A tyrosine near the end of a helix, followed directly by a histidine and an arginine, marks this site on a FeoC domain-containing, helix-turn-helix transcriptional regulator from Cyanophyceae. The binder is a nanobody. Every structure and change in binding described here comes from computer prediction, with no laboratory measurement.

Target sequence: MILTEIQNFLINYHRVSLAEMEQHFHMDGDALRQMLNKLIKKGRVRKLSKAEKCHSCTSCNPETLEFYEWIDRASH

Starting nanobody: QVQLAESGGGLVQPGGSLRLSCSASGGDFISFILGWYRQAPGKQRELVASIPAGDTRGTNYADSVKGRFTISRDNVEKRVYLEMNNLKPEDTAVYYCNAKRPFSEYWGQGTQVTVSS

Backbone model:
């Protein structure tokens, strides 16, 4: 239900911030992190490192932004 | 800031071909839904083709261009393309590059395509 919607959001945009998900789903970041951790454990999503964030944006503050990326290798 | 720039428009005879290109600067290109829109005089702007973020699956086309137009993206060069084949006078329009995020949408200034003998 909501976990499927979060998964589809990540599939559609490939890479999203926690702030974008908070705004889209009207959910608290801690609740979102718990659901994202389930997807990470299943190998469907990963959290970007600080180094990866620096390469993706020249004007962002990588210390404060959390980005999650869809892994295009869904299990059977 | 995200900026989009179209090129490749022009005047072409019916049955001809054109390749539109759109370059993007700023933002995280791989994470945009990209599209081409067109607007003919006196008509509403309409979707021509779209391609999802990430890798190139799930492309979508207007019925009037299926089989003639192909959208593609180059995530390394940060470009989106529209290959237009077997062009018809009704394809005459200003073509706009579009990039979408969940709460942001960006447009280029447009490039004119004119199909006339």
């Amino acid at each position: 239900m909501i976990l499927t919607e979060i998964q589809n959001f990540l599939i559609n945009y490939h890479r999203v911030s926690l702030a974008e998900m908070e705004q889209h789903f009207h959910m608290d970041g801690d609740a979102l992190r718990q659901m994202l951790n389930k997807l990470i454990k299943k190998g469907r999503v990963r959290k970007l490192s600080k180094a990866e964030k620096c390469h993706s944006c020249t004007s962002c503050n990588p210390e404060t932004l959390e980005f999650y990326e869809w892994i295009d290798r869904a299990s059977h | 800031q995200v900026q989009l720039a179209e090129s490749g428009g022009g005047l072409v005879q019916p049955g001809g071909s054109l390749r539109l290109s759109c370059s993007a600067s700023g933002g995280d290109f791989i994470s945009f839904i990209l599209g081409w829109y067109r607007q003919a005089p006196g008509k509403q702007r309409e979707l021509v083709a779209s391609i999802p973020a990430g890798d190139t699956r799930g492309t979508n086309y207007a019925d009037s261009v299926k089989g003639r137009f192909t959208i593609s993206r180059d995530n390394v060069e940060k470009r989106v393309y529209l290959e237009m084949n077997n062009l018809k006078p009704e394809d005459t329009a200003v073509y706009y590059c579009n990039a979408k995020r969940p709460f942001s949408e960006y447009w280029g200034q447009g490039t004119q395509v004119t199909v006339s003998s």

Residues are numbered sequentially along each chain, not by an antibody scheme. At the start, the nanobody's CDR1 loop meets the target's Tyr13, His14 and Arg15, and CDR2 also reaches Tyr13. CDR3 lies against the target's Phe9, Tyr13, Arg15, Glu20, Gln23 and His24. Each variant carries replacements in the nanobody and is compared with the running best.

## Larger side chains in CDR2

What does D55Y + G58R do, given that neither Asp55 nor Gly58 holds a steady contact with the target? The modelled interface improves, and this variant becomes the running best. Tyr55 lies against the target's His14 and Ser75, while Arg58 has no lasting partner. The added ring contact is a plausible reason, though the two replacements are not tested separately.

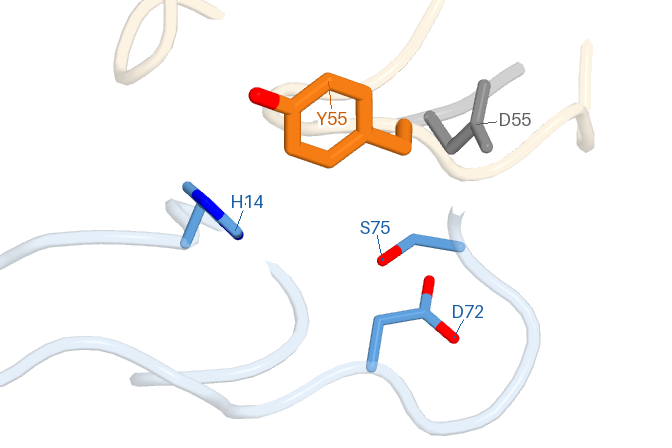
D55Y is shown near the target's His14, Asp72 and Ser75, with the old side chain gray, the new one orange and target residues blue. The close-ups each come from a single predicted structure, whose polar contacts are dashed; the text follows the consensus of the predictions, so the two can differ.

## Two charged residues

Asp28 in CDR1 forms a salt bridge with the target's Arg15, while Arg101 in CDR3 pairs with its Glu20 and hydrogen-bonds to the Arg15 backbone. Can the hydrophobic side chains of D28W + R101V stand in for them? The variant is predicted to destabilize the complex severely, and no reliable binding arrangement emerges. Neither tryptophan nor valine can form a salt bridge, so the likely cost is losing both charge pairs at once.

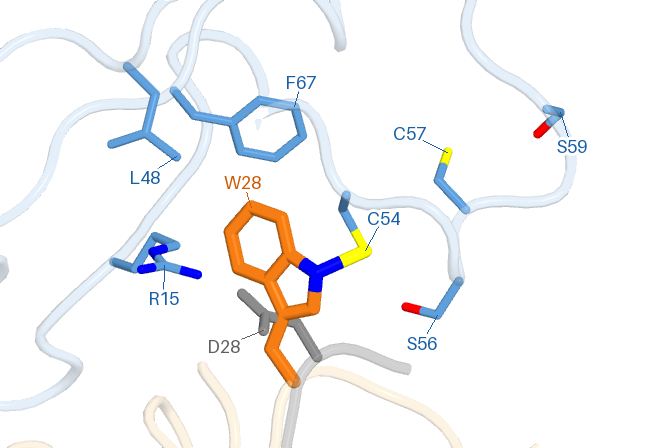
D28W is shown with target residues including Arg15, Ser56 and Phe67.

## Flexible chains at 33 and 103

How does I33R + F103M fare, when Ile33 rests on the target's Asn12 and Tyr13, and Phe103 on its Glu20, Gln23 and His24? It is inferior by the score, and its placement is uncertain. Arginine may be too long and polar beside Tyr13, and methionine lacks the flat face that phenylalanine lays on the helix.

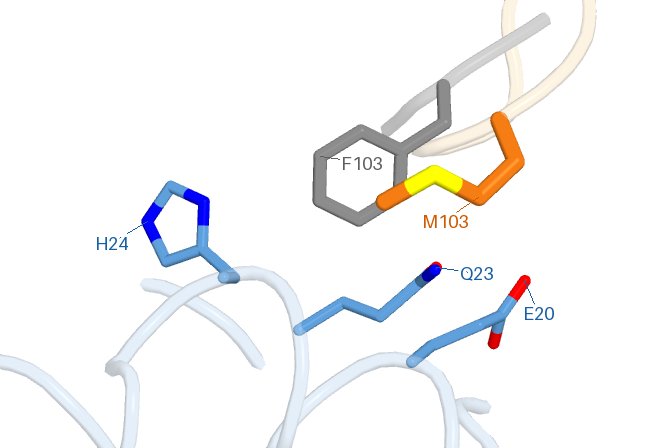
F103M is shown beside the target's Glu20, Gln23 and His24.

## Glycine and serine

Ile30 touches the target's His14, and Ala53 its Tyr13. What follows from I30G + A53S? The result is a large predicted loss, with the nanobody's position left in doubt. Glycine removes the side chain that covers His14, and serine puts a hydroxyl into a nonpolar contact; either could be responsible.

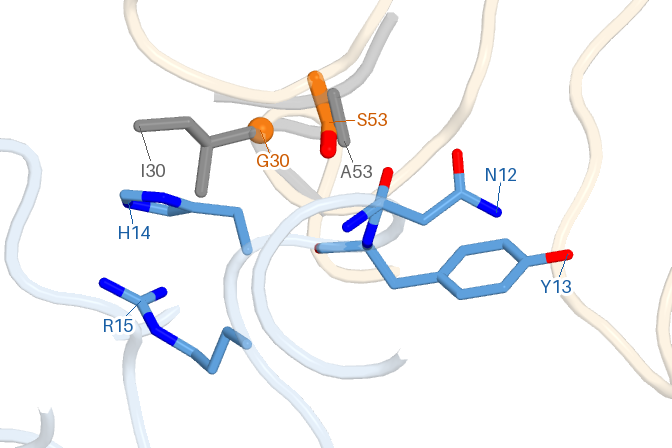
A53S and I30G are shown near the target's Asn12, Tyr13, His14 and Arg15, with the variant laid onto the earlier design's pose.

## An amide and an indole

Does D28N + Y55W preserve what Asp28 does at the target's Arg15, and what Tyr55 does at its His14 and Ser75? The modelled interface deteriorates sharply, and no dependable pose is found. Asparagine keeps aspartate's shape without its charge, while tryptophan needs more room than tyrosine, so even these related side chains may disturb both contacts.

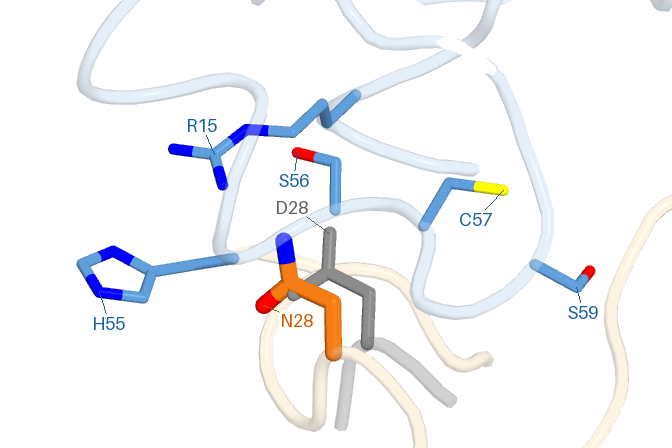
D28N is shown with target residues including Arg15, His55 and Ser56.

## Neighbours at 54 and 55

Gly54 only grazes the target's His14, while Tyr55 lies against His14 and Ser75. What comes of adding bulk with G54L + Y55W? The change is predicted to diminish binding. Leu54 nestles among the target's Ile11, His14, Trp70 and Asp72, but Trp55 has no steady contact. Elsewhere, Ala53 reaches the target's His14, Arg58 hydrogen-bonds to its Asn8, and Arg101 to its Tyr13 backbone. These added contacts do not explain the loss.

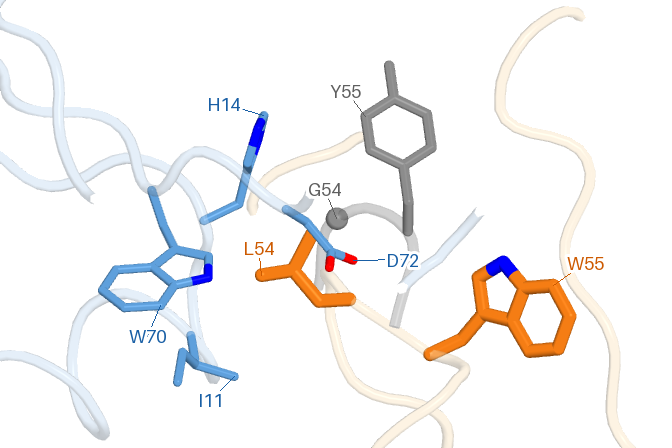
G54L and Y55W are shown with the target's Ile11, His14, Trp70 and Asp72, with the old binder laid onto the new pose.

## Rings at 53 and 102

Ala53 touches the target's Tyr13, and Pro102 in CDR3 sits against its Phe9, Tyr13 and Glu20. How does this aromatic patch receive A53H + P102Y? The variant is far inferior by the score and cannot be placed with confidence. Both rings probably crowd spaces suited to small residues, and losing proline may also loosen CDR3.

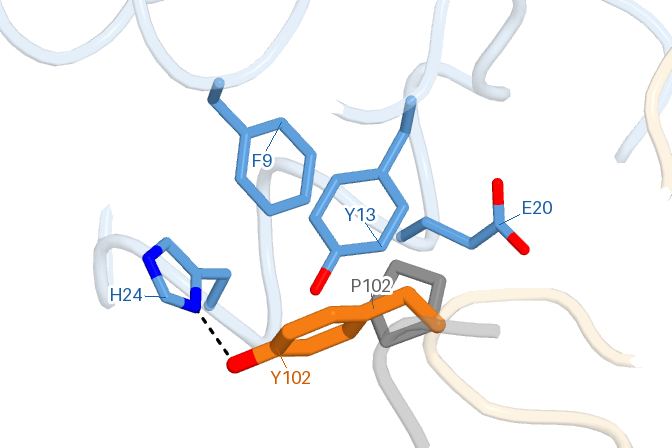
P102Y is shown among the target's Phe9, Tyr13, Glu20 and His24.

## The start of CDR1

What is the effect of G26A + D28Y, where Gly26 has no regular partner and Asp28 pairs with the target's Arg15? The outcome is a predicted loss. Ala26 still makes no steady contact, and Tyr28 leans on the target's Ser56. That contact may be poor compensation for the salt bridge in this design, though Ala26 could also alter the loop.

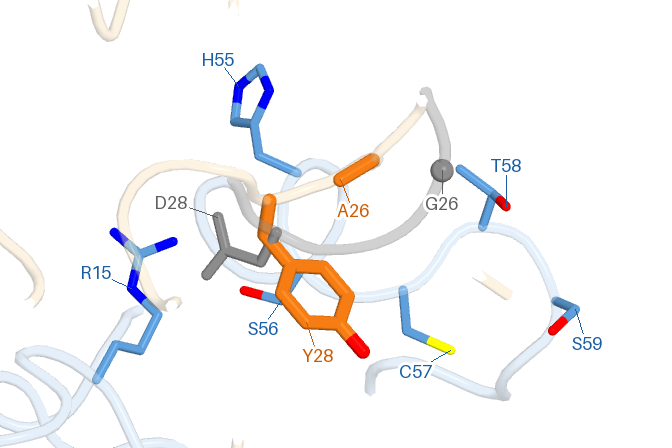
D28Y and G26A are shown with target residues including Arg15, Ser56 and Thr58.

## Moving a tyrosine

D28Y + Y55N puts a tyrosine where Asp28 meets the target's Arg15 and removes the one lying on its His14 and Ser75. How does the exchange work out? It is predicted to destabilize the complex, and the pose is unresolved. Giving up a charge pair and a ring contact together may leave too little holding this side of the site.

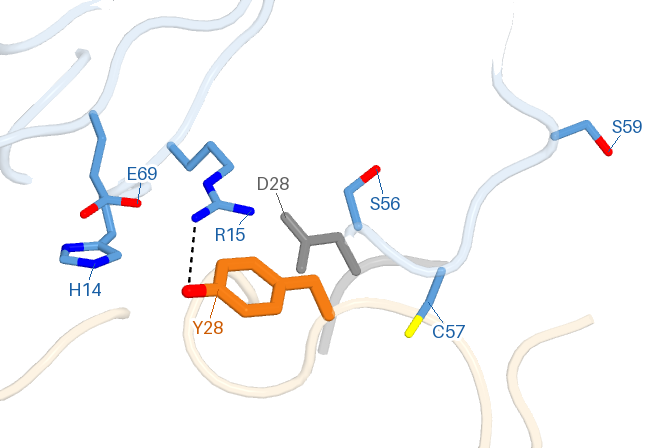
D28Y is shown with target residues including His14, Arg15 and Ser56.

## Serine and methionine

Ile33 contacts the target's Asn12 and Tyr13, and Pro102 its Phe9, Tyr13 and Glu20. What happens with the shorter and longer side chains of I33S + P102M? Predicted binding diminishes greatly, without a trustworthy pose. Methionine is hydrophobic but lacks proline's compact, rigid ring, and serine offers Tyr13 a polar neighbour. Their separate effects are unknown.

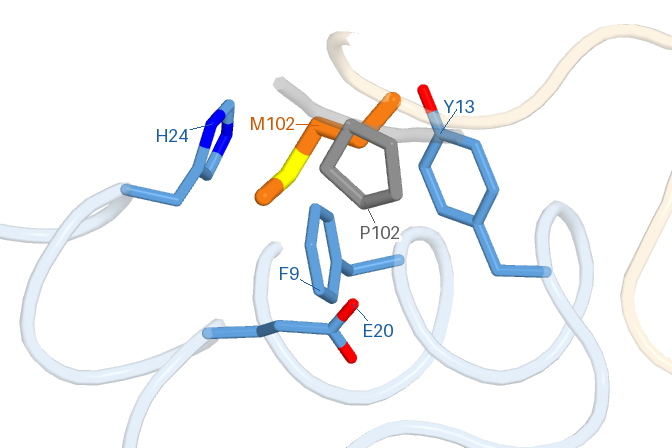
P102M is shown among the target's Phe9, Tyr13, Glu20 and His24.

## Two aromatic positions

Y55F + F103N takes the hydroxyl from the ring at the target's His14 and Ser75, and swaps the ring on its Glu20, Gln23 and His24 for an amide. Does that suit these polar surroundings? The modelled interface deteriorates, and the nanobody's placement is unclear. Even polar residues offer surfaces for a ring to cover, which asparagine probably does poorly; the missing hydroxyl may also matter.

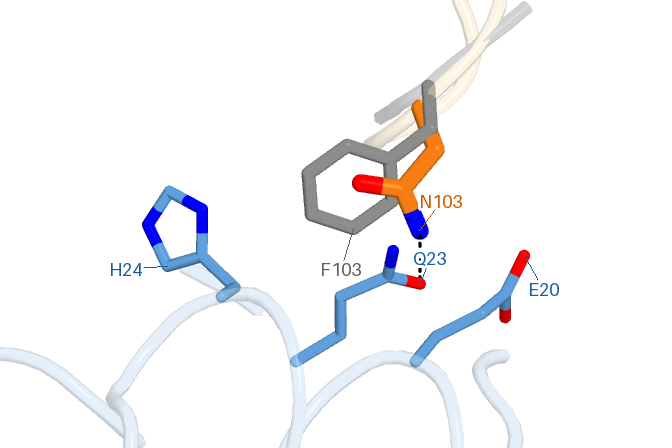
F103N is shown beside the target's Glu20, Gln23 and His24.

## Glycine and proline

Gly27 just brushes the target's Thr58, whereas Pro102 meets its Phe9, Tyr13 and Glu20. What does G27T + P102Y bring? It brings a large predicted loss and no convincing pose. Tyr102 has now failed with two different partners, which suggests a poor fit there without clearing Thr27.

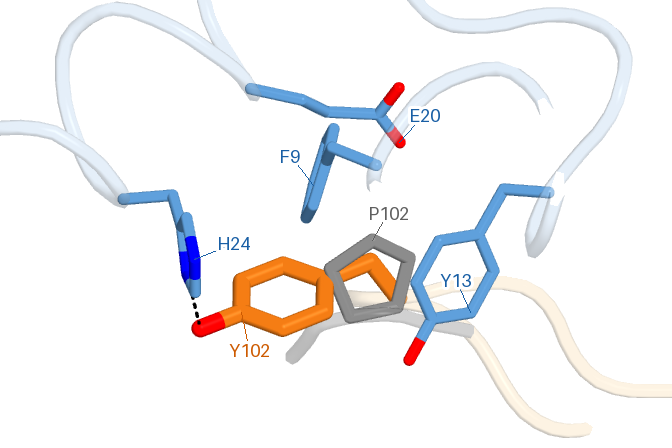
P102Y is shown with the target's Phe9, Tyr13, Glu20 and His24.

## Alanine and threonine

Ile33 rests on the target's Asn12 and Tyr13, while Pro52 in CDR2 has no steady contact. How does I33A + P52T compare? It is predicted to boost binding and becomes the running best. Ala33 keeps the Tyr13 contact, Thr52 meets Asn12, and the nanobody's Thr56 and Arg58 now reach the target's Ile11. A smaller nonpolar residue at 33 and a freer backbone at 52 may together let CDR2 settle against the helix.

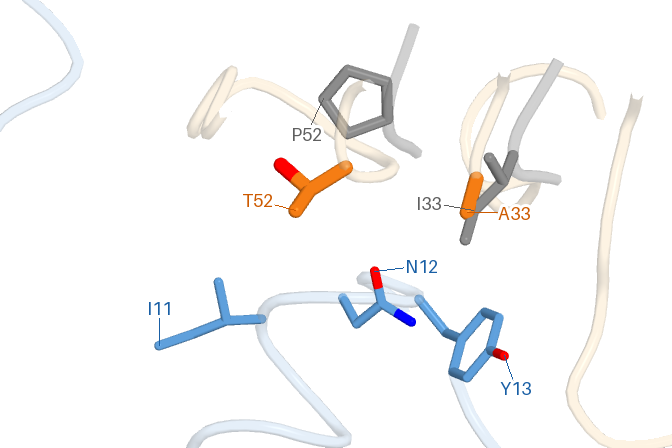
I33A and P52T are shown near the target's Ile11, Asn12 and Tyr13.

## The middle of CDR1

What changes with I30L + S31N, when Ile30 lies on the target's His14 and Ser31 only skims its Tyr13 and Arg15? The variant is superior by the score and takes over as the running best. Leu30 keeps the His14 contact, and Asn31 hydrogen-bonds to the same residue. Thr52 gains the target's Ile11, and Arg101 bonds to its Tyr13 backbone.

Meanwhile, the nanobody's Asp28 loses its salt bridge, Tyr55 eases off His14 and Thr56 leaves Ile11. The new hydrogen bonds plausibly outweigh these losses, and the Asp28 bridge appears dispensable in this arrangement.

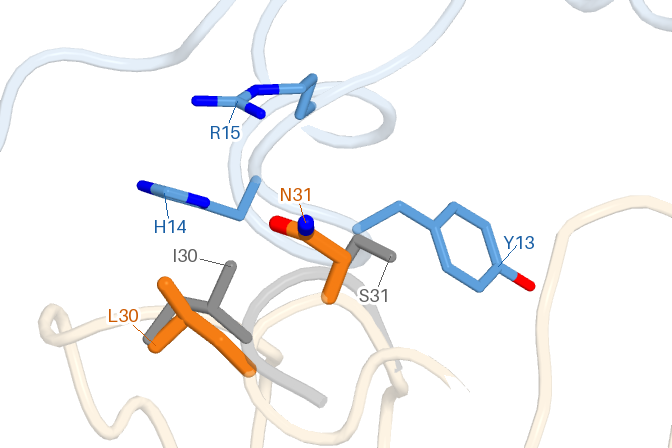
I30L and S31N are shown beside the target's Tyr13, His14 and Arg15.

## Moving an arginine

Arg58 now hydrogen-bonds to the target's Asn8 and touches its Ile11, while Pro102 still sits on Phe9, Tyr13 and Glu20. Can R58F + P102R make use of hydrophobic Ile11 and acidic Glu20? The variant is predicted to destabilize the complex greatly, and its pose is unreliable. Phenylalanine cannot keep the bond to Asn8, and arginine is probably too long for proline's niche, despite the nearby negative charge.

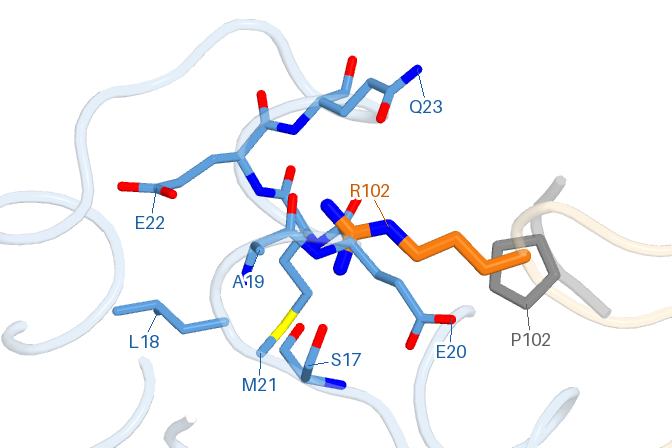
P102R is shown near target residues Ser17 to Gln23, with the variant laid onto the earlier design's pose.

## Arginine and tryptophan in CDR2

Gly54 has only a faint contact with the target's His14, as does Tyr55 with its His14 and Asp72. What does G54R + Y55W make of that space? The modelled interface deteriorates markedly. Arg54 lies on His14 and hydrogen-bonds to it, but comes close to the target's Arg15, and Trp55 scarcely reaches Asp72. Leu30 and Asn31 both lose hold of His14. Charge repulsion and displacement of CDR1 are likely causes, although Trp55 may contribute.

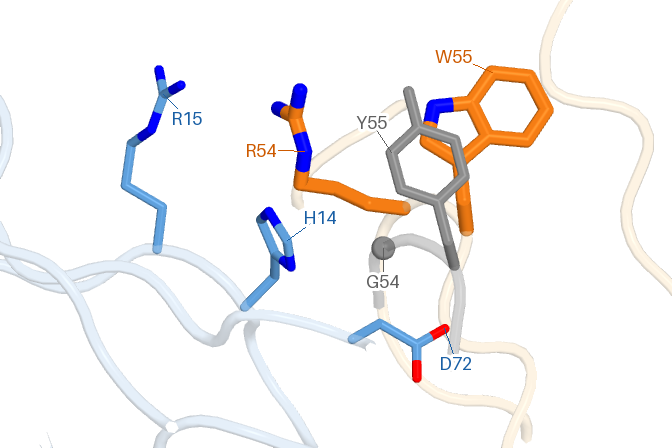
G54R and Y55W are shown with the target's His14, Arg15 and Asp72.

## Moving a ring

Y55N + P102F removes a ring lightly touching the target's His14 and Asp72 and adds one where Pro102 meets its Phe9, Tyr13 and Glu20. How does the complex respond? The predicted loss is large, and no settled pose appears. Like the other replacements for Pro102, phenylalanine is bulkier and frees the backbone, which may matter more than the change at 55.

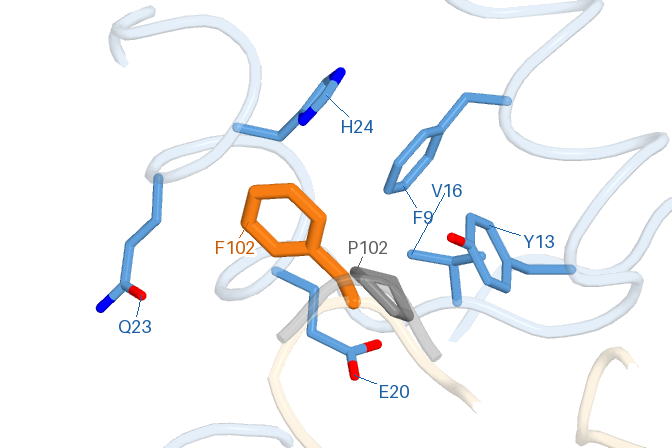
P102F is shown among target residues including Phe9, Tyr13 and Glu20.

The best design overall carries I30L + S31N + I33A + P52T + D55Y + G58R. It is far superior to the start by the score, and its interface is predicted with confidence.

Final nanobody: QVQLAESGGGLVQPGGSLRLSCSASGGDFLNFALGWYRQAPGKQRELVASITAGYTRRTNYADSVKGRFTISRDNVEKRVYLEMNNLKPEDTAVYYCNAKRPFSEYWGQGTQVTVSS

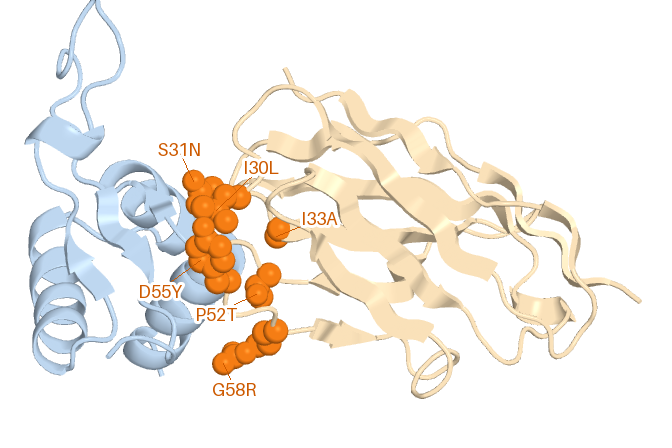
The whole final complex is shown with the target pale blue, the binder pale orange and side chains that differ from the start as orange spheres.

What does this target want from a binder? The predictions favor compact, nonpolar residues around its Tyr13, supplied by the nanobody's Ala33, Ala53 and Pro102. They favor keeping Arg101, which pairs with the target's Glu20 and bonds to its Tyr13 and Arg15 backbone, and the ring of Phe103 against its Glu20, Gln23 and His24.

The target's His14 suits an aliphatic side chain and a hydrogen-bonding amide, here Leu30 and Asn31. In CDR2, Thr52 covers the target's Ile11 and Asn12, Ala53 makes a backbone hydrogen bond with Asn12, Thr56 bonds to Asp72, and Arg58 joins Asn8 and Ile11.

The predictions disfavor larger residues at the nanobody's 53, 54 and especially 102, and added positive charge beside the target's Arg15. Asp28 and Tyr55 contribute little direct contact in the end, yet every variant replacing either one fares worse. Because all replacements come in pairs, these preferences remain inferences about individual positions.